Mutating an antibody Fv against a Sphingobacterium DUF4783 protein

The target was a DUF4783 domain-containing protein from Sphingobacterium: MGKILYVLIFILSVFDPSNFREIDKMIGNALRNGDAKELSKFFTSSVKISIHRNVQIASKYQAELIVSEYLSENKLSEIKISRLNESQPNHLVVYNAKTHNKPIRILIKTVKLKESEFISEFRVE

The starting heavy (HC) and light (LC) variable domains, each numbered sequentially: VH: QVQLVQSGAEVKKPGASVKVSCKASGYTFTDSAINWMRQAPGQGLEWMGWIDPDEDVTTYADKFQGRVTFTLDTSISTAYMELSRLRSDDTAVYYCARTDLGGLSLSLDYWGQGTLVTVSS VL: DVVMTQSPLSLPVTLGQPASISCRSSQSLLHYLKDNNLHWYLQKPGQSPQLLIYLASDRFSGVPDRFSGSGSGTDFTLKISRVEAEDVGVYYCMQTLQGPFTFGQGTKLEIK

Predicted complex (target, then binder):
């Protein structure tokens, strides 16, 4: 009885779209608040930044400045989180949002370093 | 003062591997990335890639992918470049150079003295 | 890959005269924050390269003010107002906008 119920609860939890990692929720909150400094706490030492067709490698420090400028110019609203499931990545999360009354997507790739998750790519589409 | 000191010249046969060291001093080693370049005799500079203090974000230029490995030993502030399956056209001077990840540019502000690797049959 | 093209490849100059080296990129090097990710290096004979100019126009510490960089986007210039004997060597431009980082072919400056 208990083992079967435990397995069913675990299975439902794994497939529940609202069961995102804590970092995914913290990133979403930072995006909602336009808080690039909070986001930068999760950056790897170097980060791939893609803002539309502007693709670049940035240091953690540069990435904070880039994201801060982007978010100050493009306030996000109606943020909804989804996960790209086909690659099995708790490593790639999509934040669907609006800015200037137009839809945009922000794609965040994370990597696991030691025991913690970090943002290795920040992309705006 | 920032200084990068590389290991000495090496002579290798085709098919062998070489491991070049780059010992850093004068700065906090984990605040910077180490780039590796090479320069064949009489030729220009070629970027081979860089190793970030977080080794999992290390980048290799496509030309060297699968043959080169970058590693760090932070306890002695030393970076390593290992190039395998050496060919005669791998004969070059190999350089390490620093990028300050706390700065506003990814320029190569300090360079090692270079390590000549000669690959001959 | 971003291709960096330098001209001229050989630059004989009379001591005390100005020199100018061109570097062009296959795409804009303008960073999102409007910095140009273009750097200049000098490799003196028998030495490793040394940084002269970063972000197109900023002189590195200890570099004489006779060296200046200019340009934006895809077209960049390094100028030496009065060439000295110690300026002999090969000059390289390099982009760090995106990987792989790439160098120009080099410009060999010689005293004629």
């Amino acid at each position: 009885m208990g083992k079967i119920l435990y397995v069913l609860i675990f299975i439902l939890s794994v497939f529940d779209p609202s069961n995102f990692r804590e970092i995914d929720k913290m990133i979403g909150n930072a995006l909602r608040n336009g808080d690039a400094k909070e986001l930068s706490k999760f950056f790897t030492s170097s980060v791939k930044i893609s803002i539309h067709r502007n693709v670049q490698i940035a240091s953690k420090y540069q990435a904070e400045l880039i994201v801060s400028e982007y978010l100050s110019e493009n306030k996000l609203s109606e943020i909804k989180i989804s996960r790209l499931n086909e690659s099995q990545p708790n490593h790639l999360v999509v934040y669907n949002a609006k800015t200037h009354n137009k839809p945009i997507r922000i794609l965040i790739k994370t990597v696991k370093l030691k025991e913690s998750e970090f943002i290795s790519e920040f992309r705006v589409e | 003062q920032v200084q990068l000191v590389q290991s000495g010249a090496e002579v290798k046969k085709p098919g062998a591997s070489v491991k070049v060291s780059c010992k850093a001093s004068g700065y906090t080693f984990t605040d910077s990335a180490i780039n590796w370049m090479r320069q064949a005799p009489g030729q220009g500079l070629e970027w081979m890639g860089w190793i970030d203090p977080d080794e999992d974000v290390t980048t290799y230029a496509d030309k060297f992918q699968g043959r080169v490995t970058f590693t760090l030993d932070t306890s002695i502030s030393t970076a390593y470049m290992e190039l395998s399956r050496l060919r005669s056209d791998d004969t070059a001077v190999y350089y390490c150079a620093r990028t300050d990840l706390g700065g506003l540019s990814l320029s190569l502000d300090y360079w090692g003295q270079g390590t000549l690797v000669t690959v001959s049959s | 890959d971003v291709v960096m093209t330098q001209s001229p490849l050989s630059l004989p100059v009379t001591l005390g005269q100005p020199a100018s080296i061109s570097c062009r990129s296959s795409q804009s090097l303008l960073h999102y924050l409007k910095d140009n990710n273009l750097h200049w290096y000098l490799q003196k004979p028998g030495q490793s390269p040394q940084l002269l100019i970063y972000l197109a126009s900023d002189r590195f510490s200890g570099v004489p003010d006779r060296f200046s960089g200019s340009g934006s986007g895809t077209d960049f210039t390094l100028k030496i107002s009065r060439v000295e004997a110690e300026d002999v060597g090969v000059y390289y431009c390099m982009q760090t906008l995106q990987g792989p980082f790439t160098f120009g072919q080099g410009t060999k400056l010689e005293i004629k």

Nothing was measured at the bench; all structures and effects on binding were predicted by a model.

With HC D54→L in place, the binder was predicted to match the starting design. The aspartate, in CDR-H2, had no steady contact with the target, and leucine only grazed target S45. HC L101 replaced HC D52 in packing against that serine, and HC G103 gained a backbone hydrogen bond to target S59. The reshuffle brought no net benefit and the mutation was not kept.

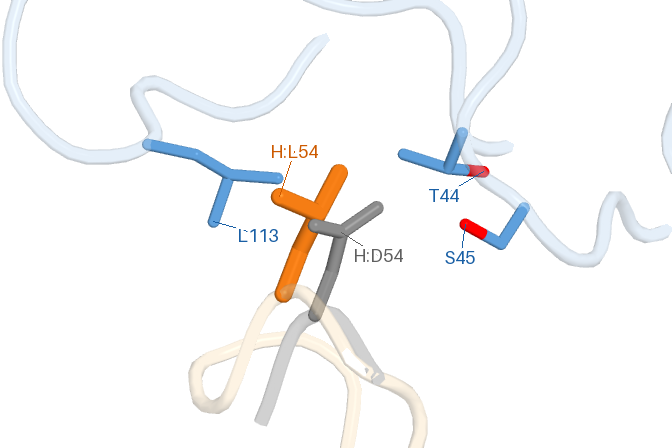
HC D54→L, with the old side chain in gray, the new one in orange, and target T44, S45 and L113 in blue. Only one of the repeated predictions is pictured each time, with dashes for its possible hydrogen bonds; some don't hold up in repeat predictions, and the text doesn't count them.

Following HC D56→G, the target was expected to be bound less well than by the starting design. This CDR-H2 aspartate also lacked a steady partner, and the mutant could not be placed reliably on the target, so contacts did not explain the loss. Glycine may have made the loop too flexible.

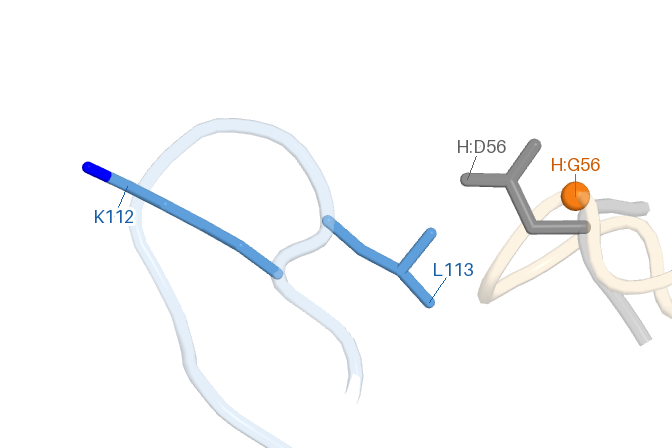
HC D56→G, with target K112 and L113.

HC D54→E made the modelled binder neither tighter nor looser. Glutamate kept the charge and added reach, yet only brushed target S45, while neighboring HC E55 came to rest against target L113. The starting design stayed in place.

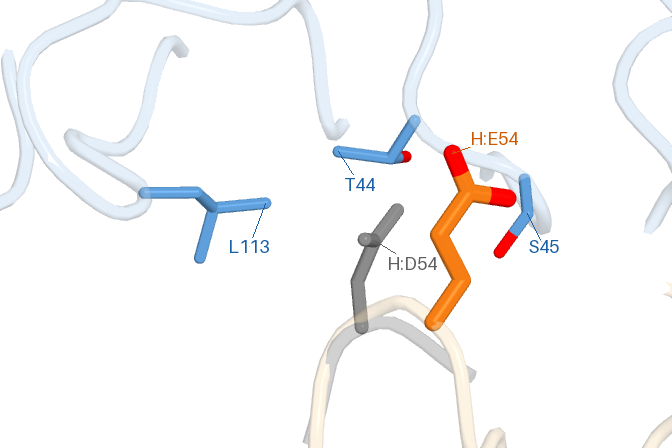
HC D54→E, with target T44, S45 and L113.

With LC Y32→L/L33→I, the binder was predicted to underperform the starting design. In CDR-L1, the tyrosine had lain against target I51, I66, E69 and Y70, and the leucine against target L65, I66 and E69. The mutant had no dependable binding pose. Losing the ring, moving the leucine's branch point, or both may have spoiled the fit to this largely helical surface.

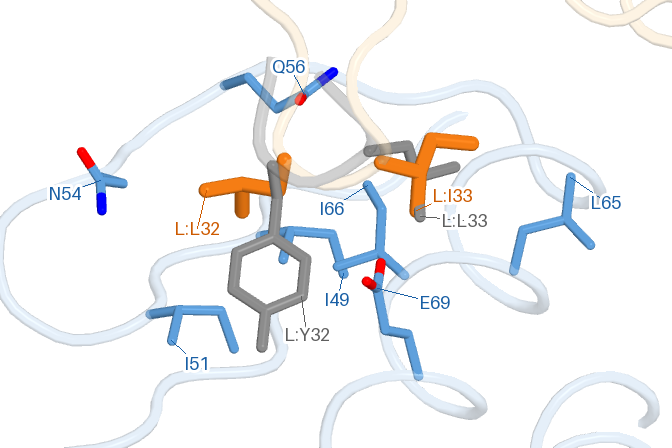
LC Y32→L/L33→I, with target residues including I51, L65, I66 and E69.

Following HC D54→E/L104→D, computed binding was weaker, and no convincing complex emerged. HC L104, in CDR-H3, had packed against target Y61 and made a backbone hydrogen bond to target Q62. Since the peripheral HC D54→E had been neutral alone, suspicion fell on the new aspartate, whose charge may have been costly to bring against the target's aromatic ring.

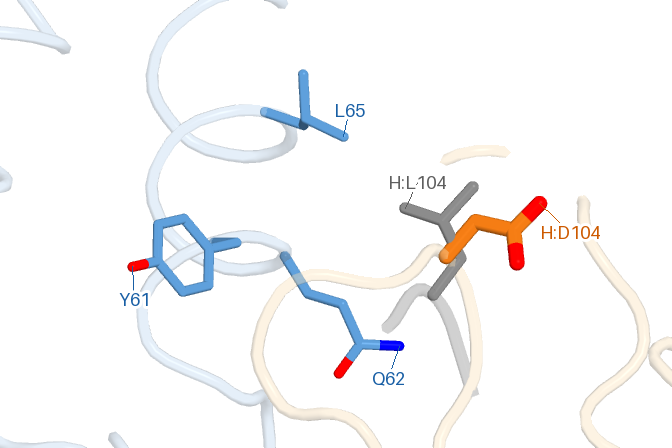
HC L104→D, with target Y61, Q62 and L65.

LC L33→V made for a looser binder in the prediction, with an uncertain position on the target. Valine is hydrophobic too, but it is shorter than leucine and branches closer to the backbone. It probably could not reach across the helical patch of target L65, I66 and E69.

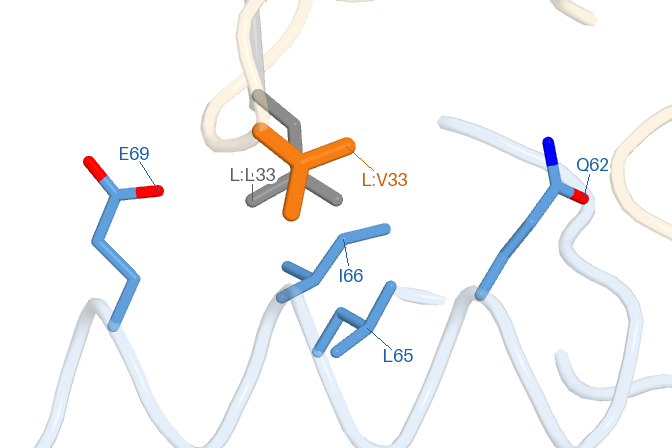
LC L33→V, with target Q62, L65, I66 and E69.

With HC D54→G in place, the modelled binder appeared to match the starting design, still the best design so far. Neither residue held a steady contact. Leucine, glutamate and glycine had now all been tolerated, suggesting that the target asked little of this side chain.

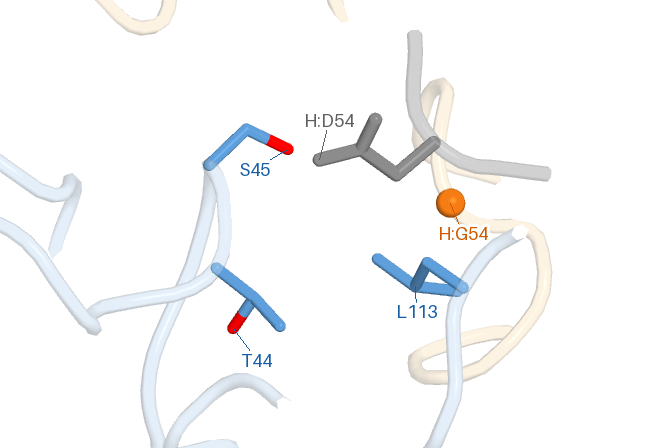
HC D54→G, with target T44, S45 and L113.

Following HC G102→W/LC Y32→L, the target was predicted to be bound less well, and the pose was unresolved. The CDR-H3 glycine had only skimmed target Y61, and tryptophan may have been too bulky there. Equally, leucine may have failed to cover the tyrosine's patch of target I51, I66, E69 and Y70. The two effects could not be separated.

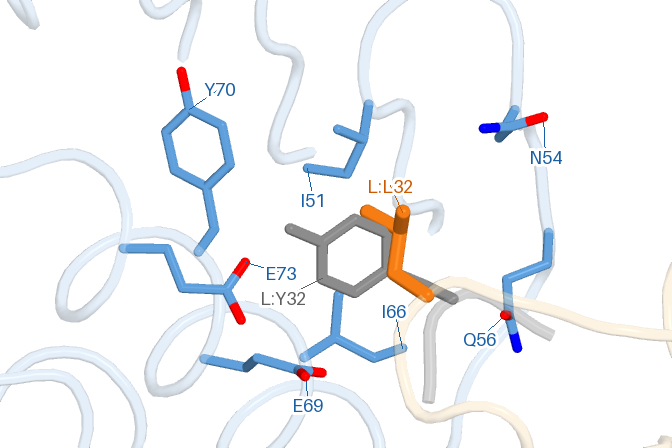
LC Y32→L, with target residues including I51, I66, E69 and Y70.

LC G99→F made the binder far tighter in the prediction. Glycine in this CDR-L3 position had hardly reached target I57, whereas phenylalanine packed against it. The ring plausibly covered a hydrophobic strand residue that had been underused. LC Y32 also gained a backbone hydrogen bond to target N54. This mutant became the best design so far.

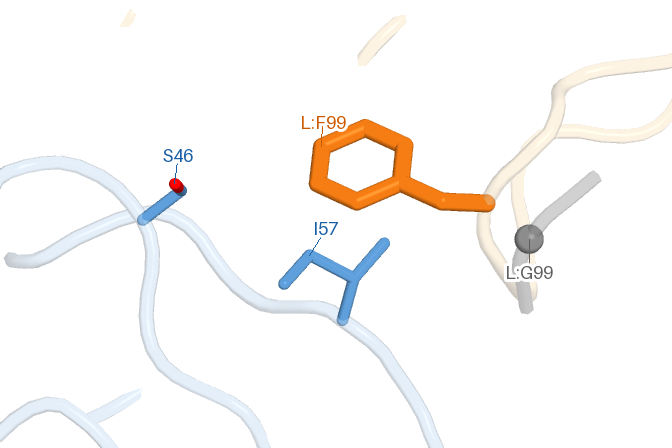
LC G99→F, with target S46 and I57.

With HC D52→L added, the binder was predicted to match the best design so far. The CDR-H2 aspartate had hydrogen-bonded to and packed against target S45; leucine leaned on target S46 instead. New hydrogen bonds from HC D54 to target S45 and from LC Y32 to target E73 may have offset the losses, which included LC Q98's bond to the target V55 backbone and LC F101's packing against target I57. The mutation was not kept.

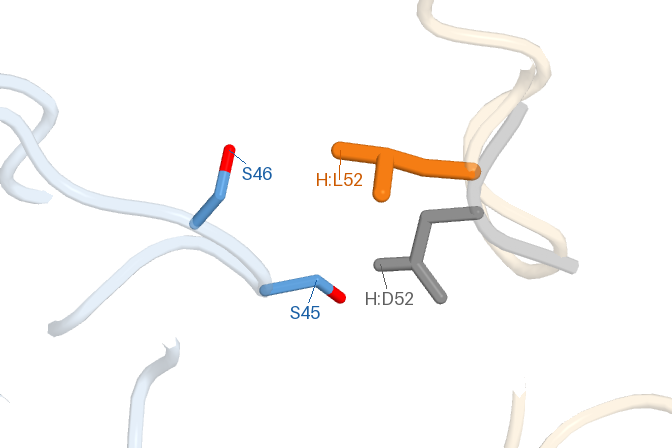
HC D52→L, with target S45 and S46.

Following HC E55→N/LC F99→G, binding was expected to be weaker than with the best design so far. The CDR-H2 glutamate had touched target T44 and hydrogen-bonded to the backbone of target S45. Asparagine touched target T44 and L113 but lacked that bond. Meanwhile, glycine gave up most of the contact with target I57, although HC W50 now packed there. Undoing the earlier gain at LC 99 probably contributed, while the asparagine's own effect remained unknown.

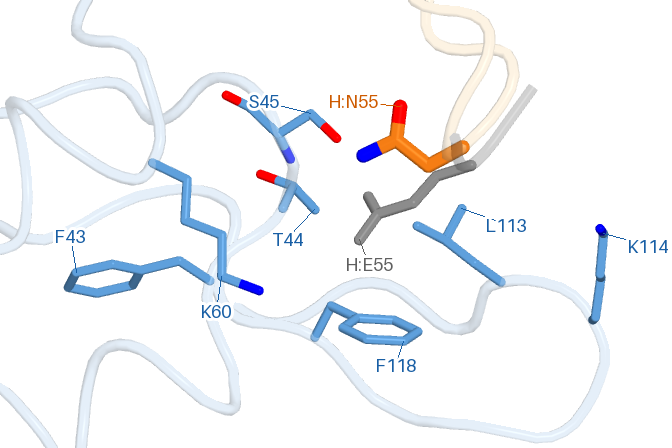
HC E55→N, with target residues including T44, S45 and L113.

LC L33→F/L97→Y made the modelled binder looser than the best design so far. Phenylalanine kept target L65 and I66 but lost E69. In CDR-L3, tyrosine preserved the leucine's packing against target Q56 and its backbone pairing with target I57, and added a hydrogen bond to target N54 as LC Y32 lost its own. The larger rings may have fitted less well, though neither was tested alone.

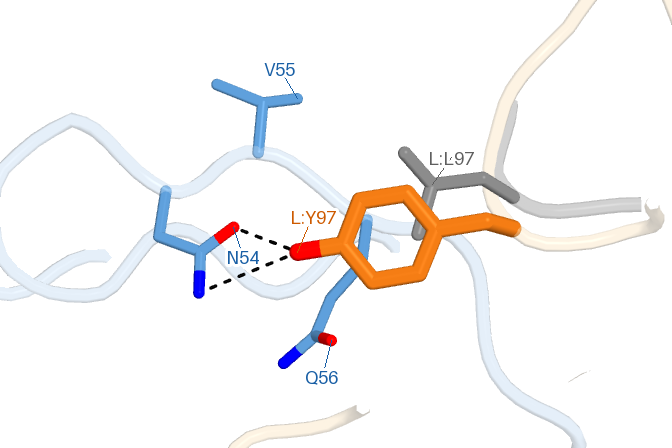
LC L97→Y, with target N54, V55 and Q56.

With HC L101→A/G103→M in CDR-H3, the binder was predicted to fall short of the best design so far. Alanine made no lasting contact. Methionine, replacing a glycine that had only brushed the target, packed against target S45 and took over the leucine's backbone hydrogen bond to target S59. HC L104 and L106 both lost their hold on target Q62, though LC N37 gained a bond to it. The pair may have shifted the loop unfavorably.

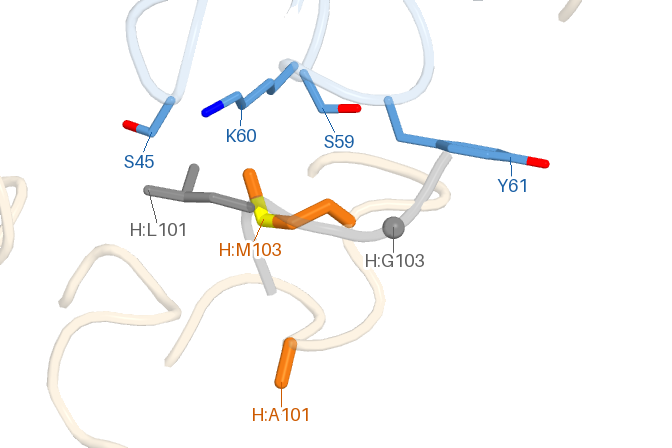
HC L101→A/G103→M, with the old binder laid onto the new pose beside target S45, S59, K60 and Y61.

Following LC H31→T, the target was predicted to be bound better than by the best design so far. The CDR-L1 histidine had rested against target Q56 and I66, and threonine kept only Q56. Other light-chain contacts with target V55, Q56 and I57 also disappeared, so the contacts did not account for the gain. A smaller polar side chain may simply have fitted more easily. The mutation was carried forward with LC F99.

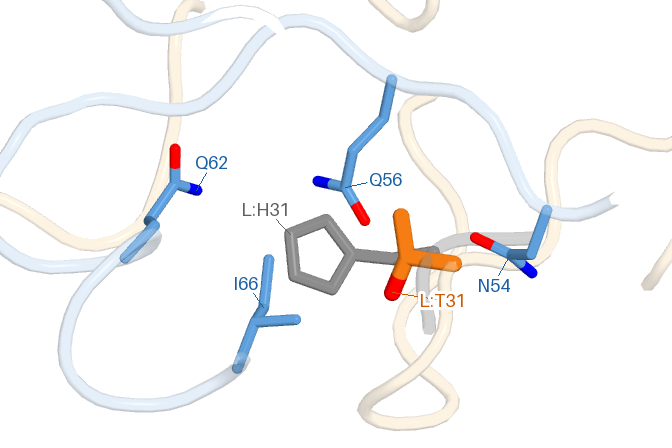
LC H31→T, with target N54, Q56, Q62 and I66.

HC D52→N/E55→D made the binder tighter in the prediction, and both mutations were kept. Asparagine retained the hydrogen bond to target S45 and added packing against it. The shorter acid at HC 55 let go of target T44 but now bonded to the side chain of target S45 as well as its backbone. Together, these short polar residues seemed to suit the serine better, though neither could be credited alone.

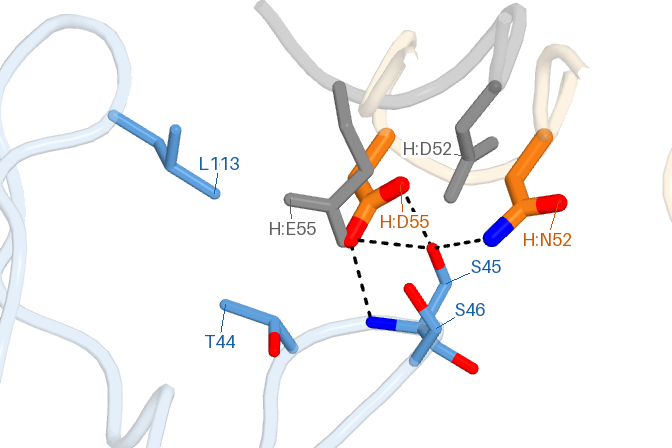
HC D52→N/E55→D, with target T44, S45, S46 and L113.

With HC L104→S in place, the binder was computed to match the best design so far. By now the leucine's only steady contact was a hydrogen bond from its backbone to target Q62, which serine could also make. HC L106 lost its packing against that glutamine, while HC D55 reached target L113 and LC Y32 gained a backbone bond to target Q56. Leucine was retained.

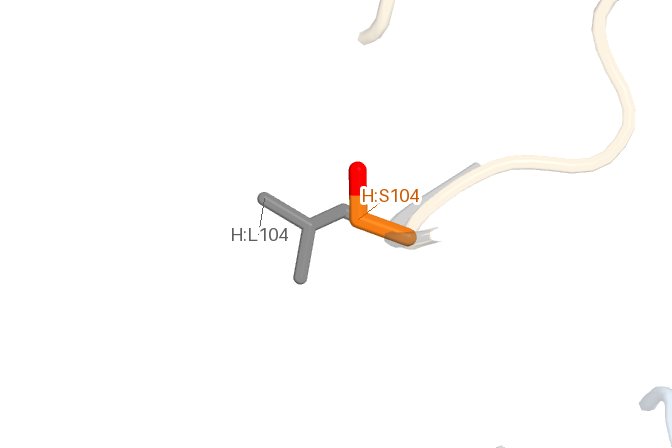
HC L104→S, with no target residue near enough to be drawn.

The best design overall combined HC D52→N/E55→D with LC H31→T/G99→F. It had a confidently modelled interface and was predicted to bind far better than the starting design.

Its sequences: VH: QVQLVQSGAEVKKPGASVKVSCKASGYTFTDSAINWMRQAPGQGLEWMGWINPDDDVTTYADKFQGRVTFTLDTSISTAYMELSRLRSDDTAVYYCARTDLGGLSLSLDYWGQGTLVTVSS VL: DVVMTQSPLSLPVTLGQPASISCRSSQSLLTYLKDNNLHWYLQKPGQSPQLLIYLASDRFSGVPDRFSGSGSGTDFTLKISRVEAEDVGVYYCMQTLQFPFTFGQGTKLEIK

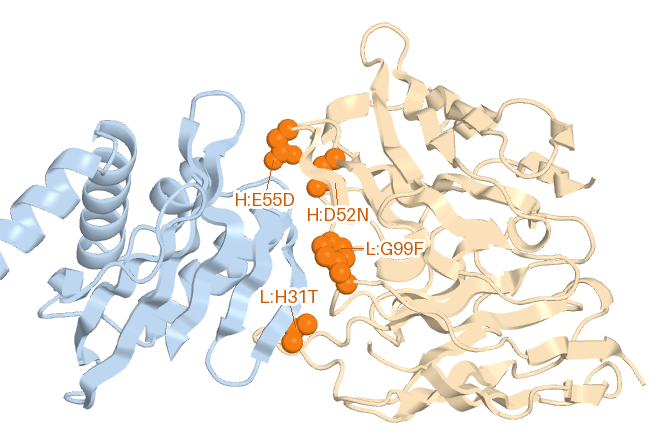
The whole final complex, with the target in pale blue, the binder in pale orange and the mutated side chains as orange spheres.

For this target, the predictions favored hydrophobic cover on two surfaces and short polar residues on a third. Along the target strand, an aromatic ring at LC 99 against target I57 gave the one large gain, beside LC L97's backbone pairing and a small threonine at LC 31 against target Q56. On the helix carrying target L65, I66, E69 and Y70, they favored keeping tyrosine at LC 32 and leucine at LC 33. Around target S45, they preferred the hydrogen-bonding pair HC N52 and D55. HC V57 packed against target L113, and CDR-H3 supplied backbone bonds to target S59 and Q62, with HC L106 against target I57 and Q62.

HC 54 tolerated varied side chains and HC 104 accepted serine, but neither offered a gain. The predictions argued against glycine at HC 56, valine at LC 33 and probably a negative charge at HC 104. Leucine at LC 32, larger rings at LC 33 and 97, and bulky replacements for the CDR-H3 glycines also looked risky, though each was tried only alongside another mutation.